Q: The target is a DUF4164 domain-containing protein from Hyphomicrobiales, possibly just one domain of it, and the binder is an antibody Fv.

Target sequence: MAGTRTLSEIEARIGIIQDNIRQLIEQATATSGAESEALVSDRIAQQTEELERLTHERDALAKKTS

Starting Fv: VH: QVQLVQSGAEVKKPGSSVKVSCKASGGSISKYPISWVRQAPGQGLEWMGWIIKLIGYENYAQKFQGRVIITADESSNTAYMELNSLKSEDTAVYYCAKGALLYSGSGILPLRFALDIWGQGTMVTVSS VL: DIVLTQTPLSLPVSLGDQASISCRSSQSYVFSGGINLLHWYLQKPGQSPKLLIYKASDRASGVPDRFSGSGSGTDFTLKISRVEAEDLGVYFCSQGSRKLTYTFGAGTKLELK

This is the structural model for those sequences.
Amino acid sequence: MAGTRTLSEIEARIGIIQDNIRQLIEQATATSGAESEALVSDRIAQQTEELERLTHERDALAKKTS
Amino acid sequence: QVQLVQSGAEVKKPGSSVKVSCKASGGSISKYPISWVRQAPGQGLEWMGWIIKLIGYENYAQKFQGRVIITADESSNTAYMELNSLKSEDTAVYYCAKGALLYSGSGILPLRFALDIWGQGTMVTVSS
Amino acid sequence: DIVLTQTPLSLPVSLGDQASISCRSSQSYVFSGGINLLHWYLQKPGQSPKLLIYKASDRASGVPDRFSGSGSGTDFTLKISRVEAEDLGVYFCSQGSRKLTYTFGAGTKLELK
């Protein structure tokens, strides 16, 4: 299914997810209500988990190519 | 088990800048909020700002907006606080502190975690 | 922005007394699931602040059970059932805001009579 990602591709995905998280943060500070906050917080947590996975993949790949 | 160790005391002249470092051991700082809090002699605690390096996001107290820059370097596991245009009223102990971060369900927002680990503090004295 | 008002600012006690410290927030702010976003710290003389209570009532690791936190909405209380010498110092409450900022109360100095 998926091929091996390059360091450049991983870093691009990291940037996109960071942008998504920043946008979710701005969205949360503009909204009100406990349910809206919880939903946005859940989305941020999910994106952060993926960001952690990608960061580990980046570090592992950078170690191989250094 | 994270520990935070700050750079040494500084004596500065008015109008200059100071950059205080906060090096973590026992774990990476990138996924945690790192706050900077200062305390003038005999005074209370004053929150300055925070950074979460992993997500590339920082926020500052209104009072310090435009004068403070908070950064972090993943490779050295070190956070920094730079305060510019120093005045005598900036004389204080500057602390870094790590927030507890919960990723499950309740997430980061609105950054309501407790500051569970504190550095030892850095005295910055601003005098002519 | 949120203002936290602590009372009293100075609390003289004898060892063994019960002590009670109040923190009132200018805004009610409760996170999803009823979580109160108010925390308590103790700063002993010459030391960095140390977390005591988080989420209004949860004791931090290593904190004796003579410390208890309570309250919700805008009114919060820290109680010490039997004051010991190591409890002396300045107590701060803190709260985060929807704008991703933090605020500390002015502090309450717990000191011997």
């Amino acid at each position: 299914m998926a091929g091996t990602r390059t360091l450049s591709e991983i870093e691009a995905r990291i940037g996109i997810i960071q942008d998504n998280i920043r946008q979710l943060i701005e969205q949360a500070t503009a909204t009100s209500g406990a349910e809206s906050e919880a939903l946005v917080s859940d989305r941020i947590a999910q994106q952060t988990e993926e960001l952690e996975r990608l960061t580990h993949e980046r570090d592992a790949l950078a170690k191989k190519t250094s | 088990q994270v520990q935070l160790v700050q750079s040494g005391a500084e004596v500065k002249k008015p109008g200059s800048s100071v950059k205080v470092s906060c090096k973590a051991s026992g774990g990476s700082i990138s996924k945690y909020p790192i706050s900077w809090v200062r305390q003038a002699p005999g005074q209370g605690l004053e929150w300055m700002g925070w950074i979460i390096k992993l997500i590339g996001y920082e926020n500052y107290a209104q009072k310090f907006q435009g004068r403070v820059i908070i950064t972090a370097d993943e490779s050295s596991n070190t956070a920094y606080m730079e305060l510019n245009s120093l005045k005598s009223e900036d004389t204080a102990v500057y602390y870094c502190a790590k927030g507890a971060l919960l990723y499950s369900g309740s997430g980061i927002l609105p950054l309501r975690f407790a500051l569970d680990i504190w550095g030892q503090g850095t005295m910055v004295t601003v005098s002519s | 922005d949120i203002v936290l008002t602590q009372t009293p600012l100075s609390l003289p006690v004898s060892l063994g007394d019960q002590a009670s410290i109040s923190c009132r927030s200018s805004q009610s702010y409760v996170f999803s699931g009823g979580i109160n976003l108010l925390h308590w710290y103790l700063q002993k003389p010459g030391q960095s602040p140390k977390l005591l209570i988080y989420k209004a009532s949860d004791r931090a690791s290593g904190v004796p059970d003579r410390f208890s936190g309570s309250g919700s909405g805008t009114d919060f209380t820290l109680k010490i059932s039997r004051v010991e010498a190591e409890d002396l110092g300045v107590y701060f409450c803190s709260q985060g805001s929807r704008k991703l900022t933090y605020t500390f109360g002015a502090g309450t100095k717990l000191e011997l009579k």

Where do they meet?

A: The site spans two helical stretches of the target and the loop between them, at Thr31 and Ser32. It mixes hydrophobic residues, such as Ile21, Ile25, Ile44 and Leu51, with charged ones, such as Arg22, Glu37, Glu52 and Arg58. Numbering is sequential along each chain. Antibody residues are marked VH or VL, and unmarked residues are the target's.

All structures and binding outcomes here are computed predictions, not measurements. Each variant is compared with the parent, the best design up to that point.

Q: What happens with VH Ile55 to Ala, in CDR-H2?

A: It is predicted to destabilize the complex. The isoleucine rests against Ile21 while its backbone hydrogen-bonds to Arg22. With alanine there is no reliable pose to inspect, but a methyl group probably covers too little of this hydrophobic surface.

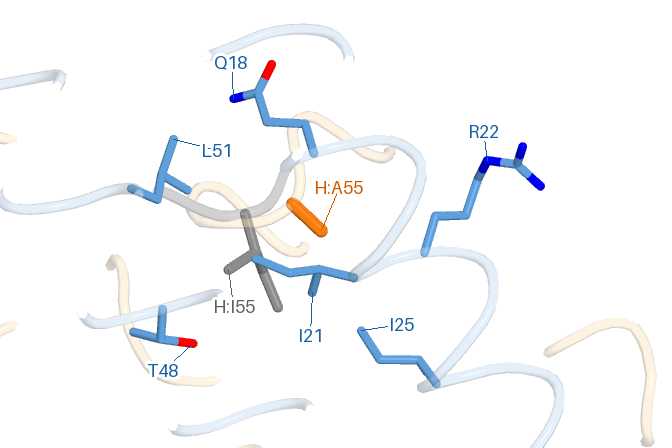
VH Ile55 to Ala near Ile21, Arg22 and Leu51, with the old side chain gray, the new one orange and target residues blue. Dashes in these pictures mark polar contacts in a single prediction; some don't hold up in repeat predictions, and the text doesn't count them.

Q: And VH Gly105 to Tyr, in CDR-H3?

A: Predicted binding is unchanged. Glycine grazes Ser41 and Asp42, and tyrosine only brushes Asp42, so the ring adds little. Elsewhere, gains at Ala45 and Thr29 come with losses at Arg22, Glu26 and Ile44. The starting design remains the parent.

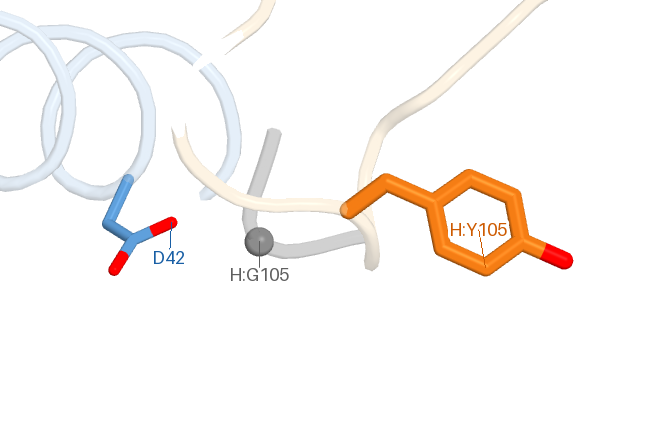
VH Gly105 to Tyr beside Asp42.

Q: How does VH Ile108 to Val fare, in the same loop?

A: The substitution is predicted to be harmless, though no improvement. Valine keeps the contact with Ile44 and also meets Thr48, so a slightly smaller branched side chain seems to serve equally well.

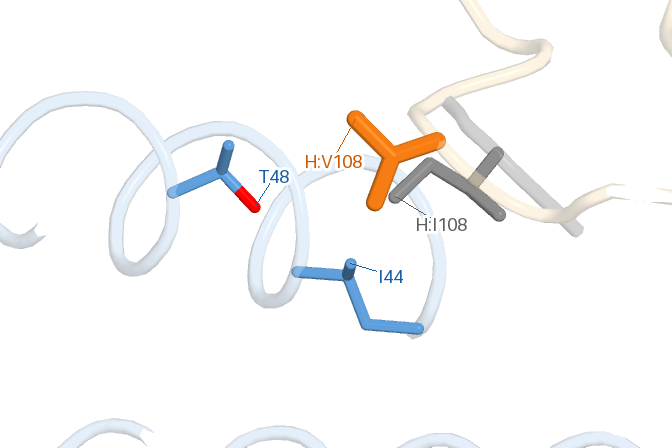
VH Ile108 to Val with Ile44 and Thr48.

Q: What about VH Leu54 to Trp, in CDR-H2?

A: It is predicted to be severely damaging. Leucine lies against Leu51 and Glu52, with a backbone hydrogen bond to Gln18. The variant has no dependable pose, and the likely explanation is that the indole is too large for this spot.

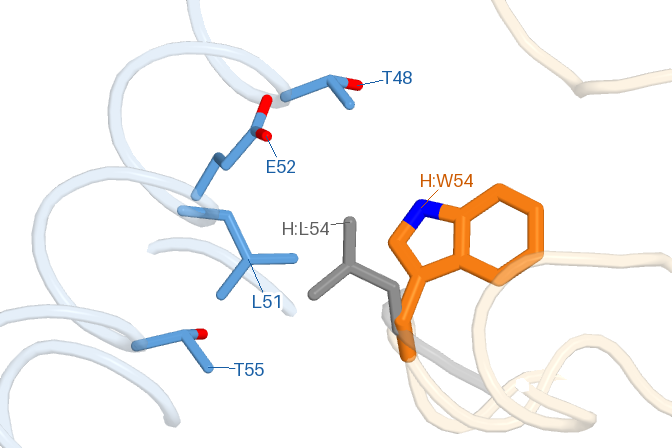
VH Leu54 to Trp near Thr48, Leu51, Glu52 and Thr55.

Q: And VH Leu54 to Phe?

A: This ranks lower, though less drastically than tryptophan. Phenylalanine keeps leucine's contacts with Gln18, Leu51 and Glu52, so those do not explain the drop. A flat ring may fit the helix surface less well than a branched aliphatic chain.

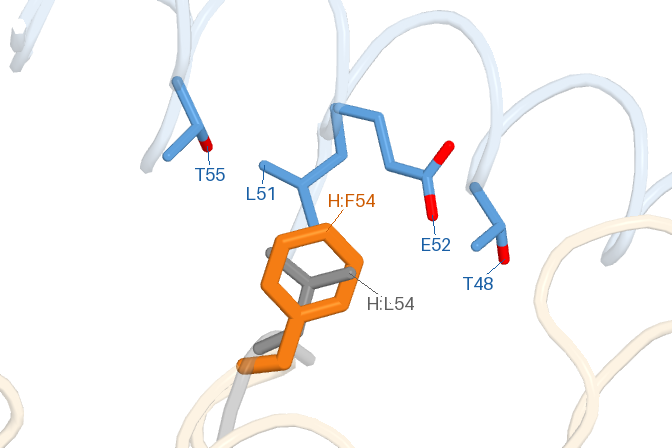
VH Leu54 to Phe near Thr48, Leu51, Glu52 and Thr55.

Q: What does VH Tyr57 to Ile do, also in CDR-H2?

A: It is predicted to be tolerated, without gain. Tyrosine lies against Arg22 and Ile25 and hydrogen-bonds to Glu26. Isoleucine retains only the Arg22 contact, while VH Leu54 picks up Thr55. Neither the ring nor its hydroxyl appears essential in this parent.

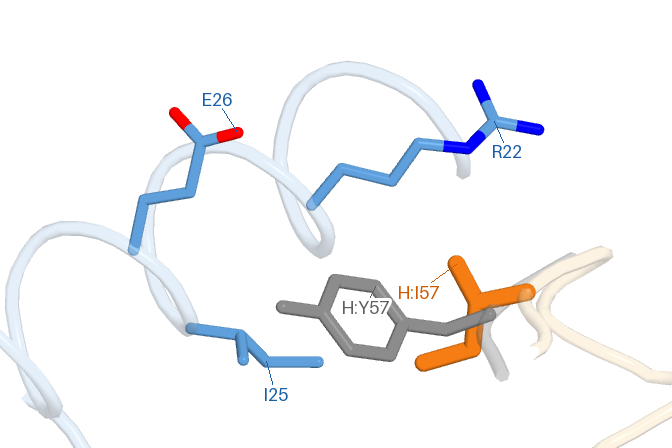
VH Tyr57 to Ile with Arg22, Ile25 and Glu26.

Q: And VH Tyr103 to Glu, in CDR-H3?

A: The variant ranks about level with the parent. Tyrosine touches Thr48, whereas glutamate finds no lasting partner. The salt bridge from VH Lys31 to Glu52 and the contact from VH Ile108 to Ile44 also disappear, which suggests these interactions contribute little.

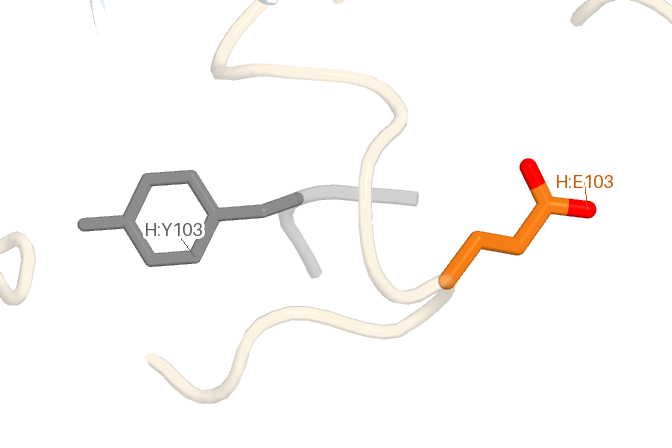
VH Tyr103 to Glu, with the old binder overlaid on the new pose and no target residue close enough to draw.

Q: What about VH Gly105 to Pro together with VL Gly96 to Asp, in CDR-L3?

A: The pair is predicted to stabilize the complex, and this variant becomes the parent. Neither new residue touches the target steadily, but VH Pro110 now settles against Ser41 and Ile44, and VH Ile55 reaches Leu51. Meanwhile VH Lys31 loses its salt bridge to Glu52, VH Ile55 its backbone bond to Arg22, and VH Ile108 its contact with Ile44.

Replacing glycine restricts a backbone, so the loops may be better shaped for the site. Neither substitution is tested alone, so the credit cannot be divided.

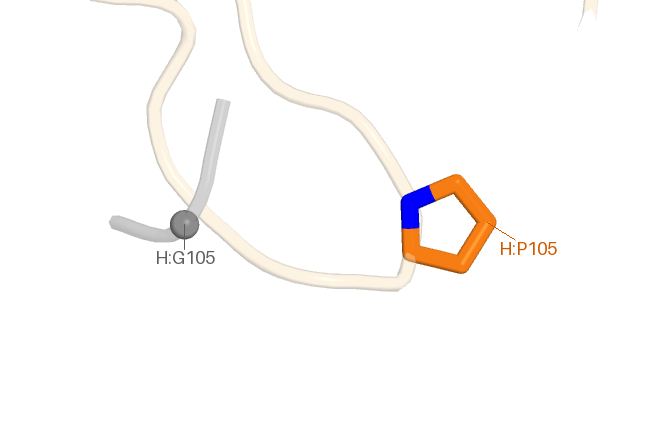
VH Gly105 to Pro, with the old binder overlaid on the new pose and no target residue close enough to draw.

Q: How about VH Leu54 to Arg with VL Lys99 to Tyr, in CDR-L3?

A: Predicted binding is sharply reduced. In the parent, the leucine engages Gln18, Leu51 and Glu52, while the lysine only skims Thr29. The variant yields no trustworthy pose. A long, charged side chain beside Leu51 is a plausible cause, given the other results at VH position 54, but the tyrosine may contribute.

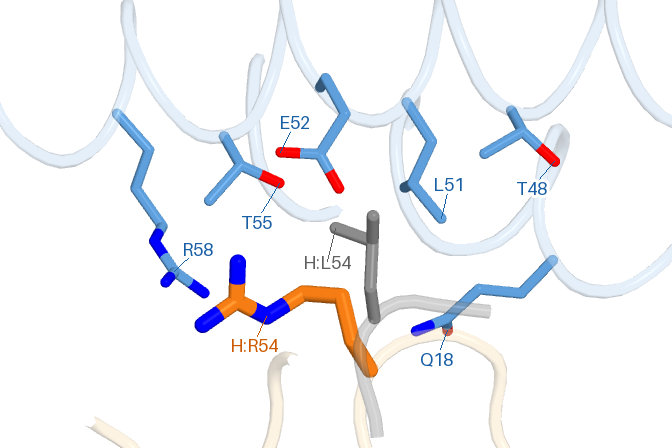
VH Leu54 to Arg near Gln18, Leu51, Glu52 and Arg58.

Q: And VH Tyr32 to His, in CDR-H1?

A: This is predicted to be neutral. Neither ring makes lasting contact with the target, which probably explains the indifference.

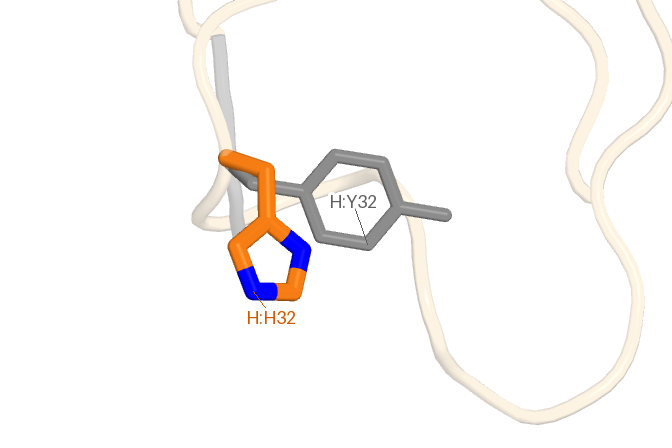
VH Tyr32 to His, with no target residue close enough to draw.

Q: What comes of VH Gly56 to Trp with VH Glu58 to Gln, both in CDR-H2?

A: Together they rank far lower. Tryptophan keeps glycine's backbone hydrogen bond to Arg22 and adds contacts with Gln18 and Arg22, but VH Ile55 loses Leu51. VH position 58 has no steady target contact either way. The bulky ring may disturb how the loop sits, although this pair cannot isolate its effect.

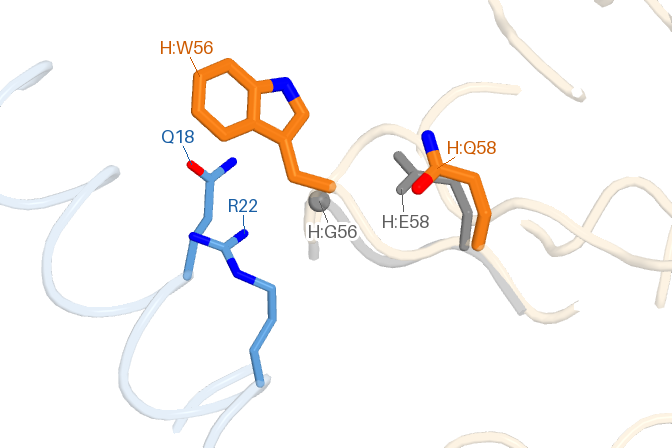
VH Gly56 to Trp and VH Glu58 to Gln, with Gln18 and Arg22.

Q: And VH Tyr57 to Phe with VH Leu111 to Tyr, in CDR-H3?

A: The combination is predicted to be very harmful. Phenylalanine preserves the contacts with Arg22 and Ile25. VH Leu111 touches Ile25, and its replacement also reaches Ile21 and Ile44 and hydrogen-bonds to Thr48. VH Ile55 even regains its backbone bond to Arg22.

These gains do not explain the outcome. The larger tyrosine may crowd the space between the helices, but either substitution could be responsible.

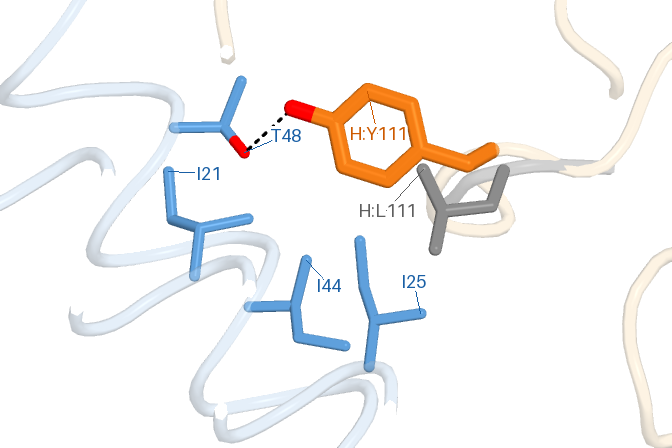
VH Leu111 to Tyr with Ile21, Ile25, Ile44 and Thr48.

Q: What about VH Tyr57 to Trp?

A: It is predicted to destabilize the complex greatly. Tryptophan adds Glu26 to the contacts with Arg22 and Ile25, but the pose shifts. VH Gly56 loses its backbone bond to Arg22, and VH Ile55 loses Leu51. VH Pro110 leaves Ser41 and gains Ile25 and Ala28, while the VH Ile108 backbone bonds to Ser41. Since isoleucine is tolerated here in the starting design, excess bulk is the likely problem.

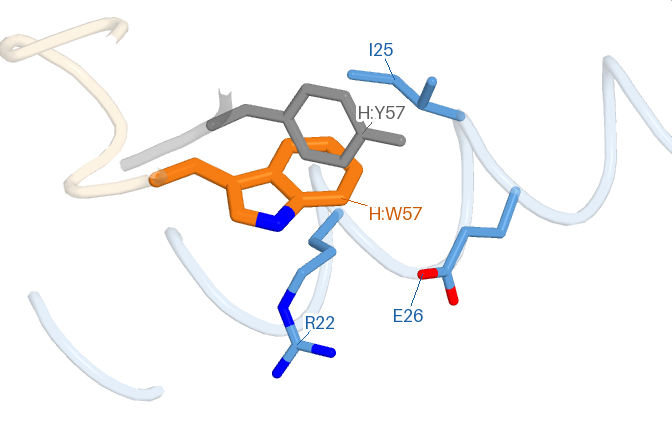
VH Tyr57 to Trp with Arg22, Ile25 and Glu26.

Q: How does VL Leu37 to Phe fare, in CDR-L1?

A: Predicted binding is improved, and the variant takes over as parent. Neither side chain touches the target steadily. However, VL Phe31 gains Ala38, and VL Arg98 trades its salt bridge with Glu37 for hydrogen bonds to the backbone of Thr29 and Thr31. VL Tyr29 stops leaning on Glu37 but still hydrogen-bonds to it. The ring probably acts indirectly, by repositioning neighboring VL residues.

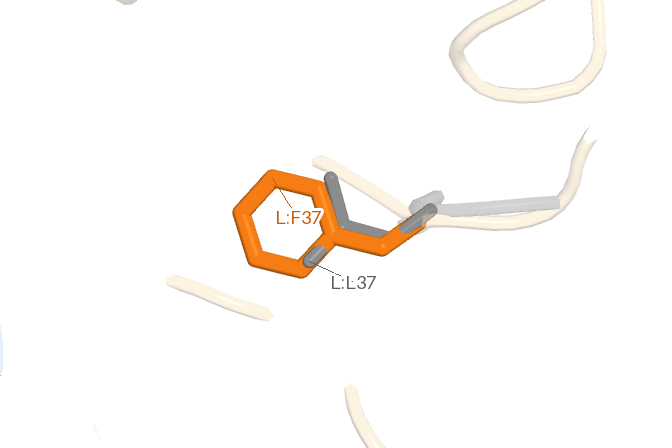
VL Leu37 to Phe, with no target residue close enough to draw.

Q: And VL Arg98 to Met, in CDR-L3?

A: That ranks lower. Arginine rests on Thr31 and bonds to the backbone of Thr29 and Thr31, whereas methionine lies against Ser32 and Gly33. Backbone carbonyls at a helix end are good hydrogen-bond acceptors, and methionine's side chain has no donor to offer, which may account for the loss.

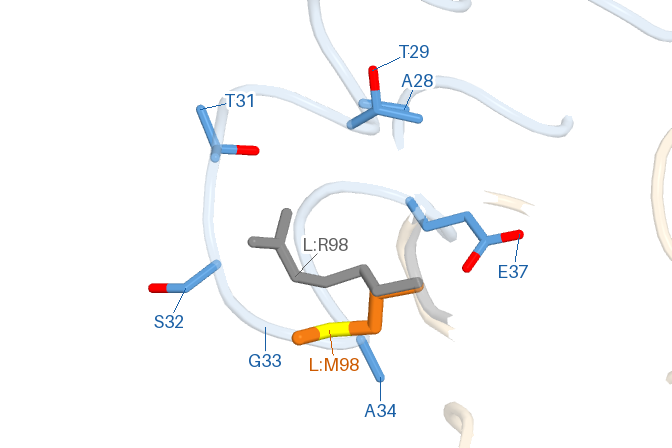
VL Arg98 to Met near Thr29, Thr31, Ser32 and Gly33.

Q: What about VL Leu100 to Glu, in the same loop?

A: It is predicted to be highly damaging. Leucine sits against Thr29, while glutamate only grazes Ile25 and Thr29. VL Arg98 also lets go of the Thr29 backbone and returns to its salt bridge with Glu37. A carboxylate is probably a poor match for this largely nonpolar patch.

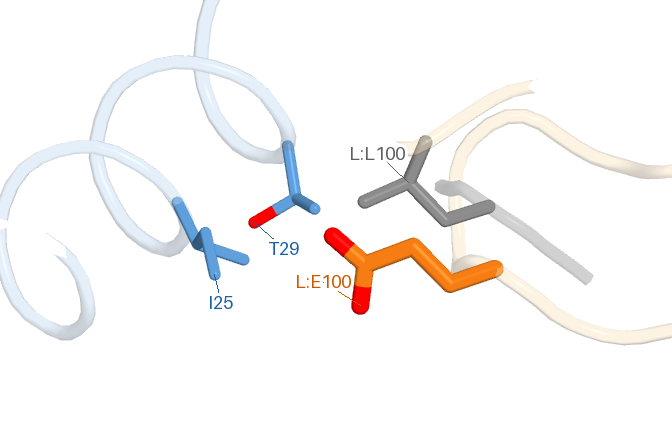
VL Leu100 to Glu with Ile25 and Thr29.

Q: And VH Gly56 to Val?

A: Predicted binding is reduced. The backbone bond to Arg22 survives, VH Ile55 gains one to the same residue, and VL Tyr29 and VL Arg98 come against Glu37. But VH Leu54 loses Glu52, VH Ile55 loses Leu51, and VL Arg98 loses its bond to Thr29. The Leu51 contact also vanishes in the variant with tryptophan here, suggesting that glycine lets CDR-H2 seat more closely.

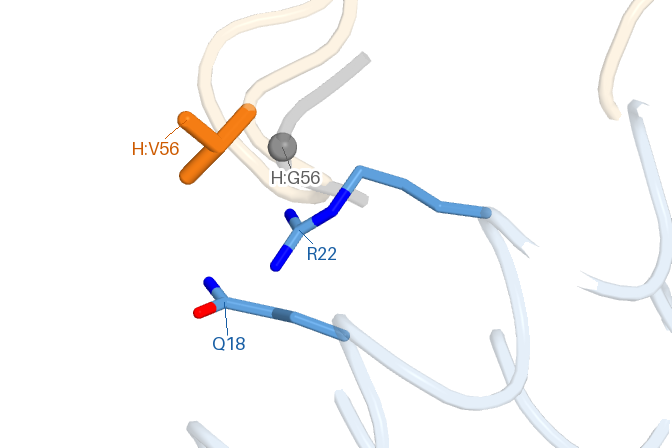
VH Gly56 to Val with Gln18 and Arg22.

Q: What happens with VL Tyr29 to Phe, in CDR-L1, plus VL Arg98 to Ser?

A: This variant ranks much lower. Phenylalanine lacks the hydroxyl that bonds to Glu37 and makes no lasting contact. Serine only brushes Thr29 and Glu37, apparently too short to replace arginine's bonds to the target backbone. The methionine result suggests that losing arginine matters, but the share due to VL Tyr29 is unknown.

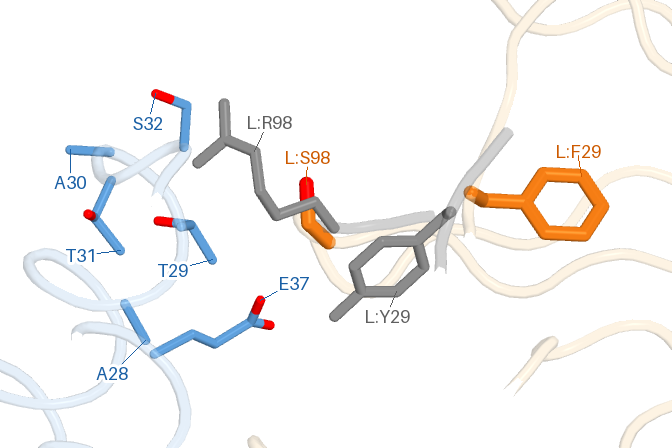
VL Tyr29 to Phe and VL Arg98 to Ser near Thr29, Thr31 and Glu37.

Q: Which design is best overall?

A: The one carrying VH Gly105 to Pro, VL Gly96 to Asp and VL Leu37 to Phe. It ranks far higher than the start, and its predicted interface is moderately confident.

Final Fv: VH: QVQLVQSGAEVKKPGSSVKVSCKASGGSISKYPISWVRQAPGQGLEWMGWIIKLIGYENYAQKFQGRVIITADESSNTAYMELNSLKSEDTAVYYCAKGALLYSPSGILPLRFALDIWGQGTMVTVSS VL: DIVLTQTPLSLPVSLGDQASISCRSSQSYVFSGGINFLHWYLQKPGQSPKLLIYKASDRASGVPDRFSGSGSGTDFTLKISRVEAEDLGVYFCSQDSRKLTYTFGAGTKLELK

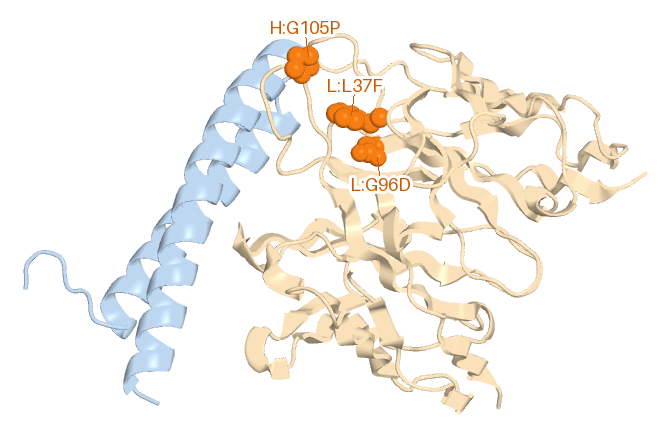
The whole final complex, with the target pale blue, the binder pale orange and side chains that differ from the start as orange spheres.

Q: So what does this target want from a binder?

A: In CDR-H2, the predictions favor aliphatic side chains of moderate size: VH Leu54 against Leu51 and Glu52, and VH Ile55 against Ile21, Thr48 and Leu51. They favor glycine at VH position 56, bonded through its backbone to Arg22, and a side chain no larger than tyrosine at VH position 57. Near the target's loop, they favor the hydrogen-bond donor VL Arg98 and the nonpolar VL Leu100.

The modelled interface also includes VH Pro110 on Ile44 and Ala45, VH Leu111 on Ile25, and VL Phe31 on Glu37 and Ala38. VL Tyr29 and VH Arg112 make polar contacts with Glu37, and VH Glu74 forms a salt bridge with Arg58. None of these is tested alone.

The predictions disfavor extra bulk in CDR-H2, trimming VH Ile55 to alanine, removing VL Arg98 and putting an acid at VL position 100. Added contacts do not guarantee a higher rank, and the predicted gains come from residues that appear to shape the loops without steadily touching the target.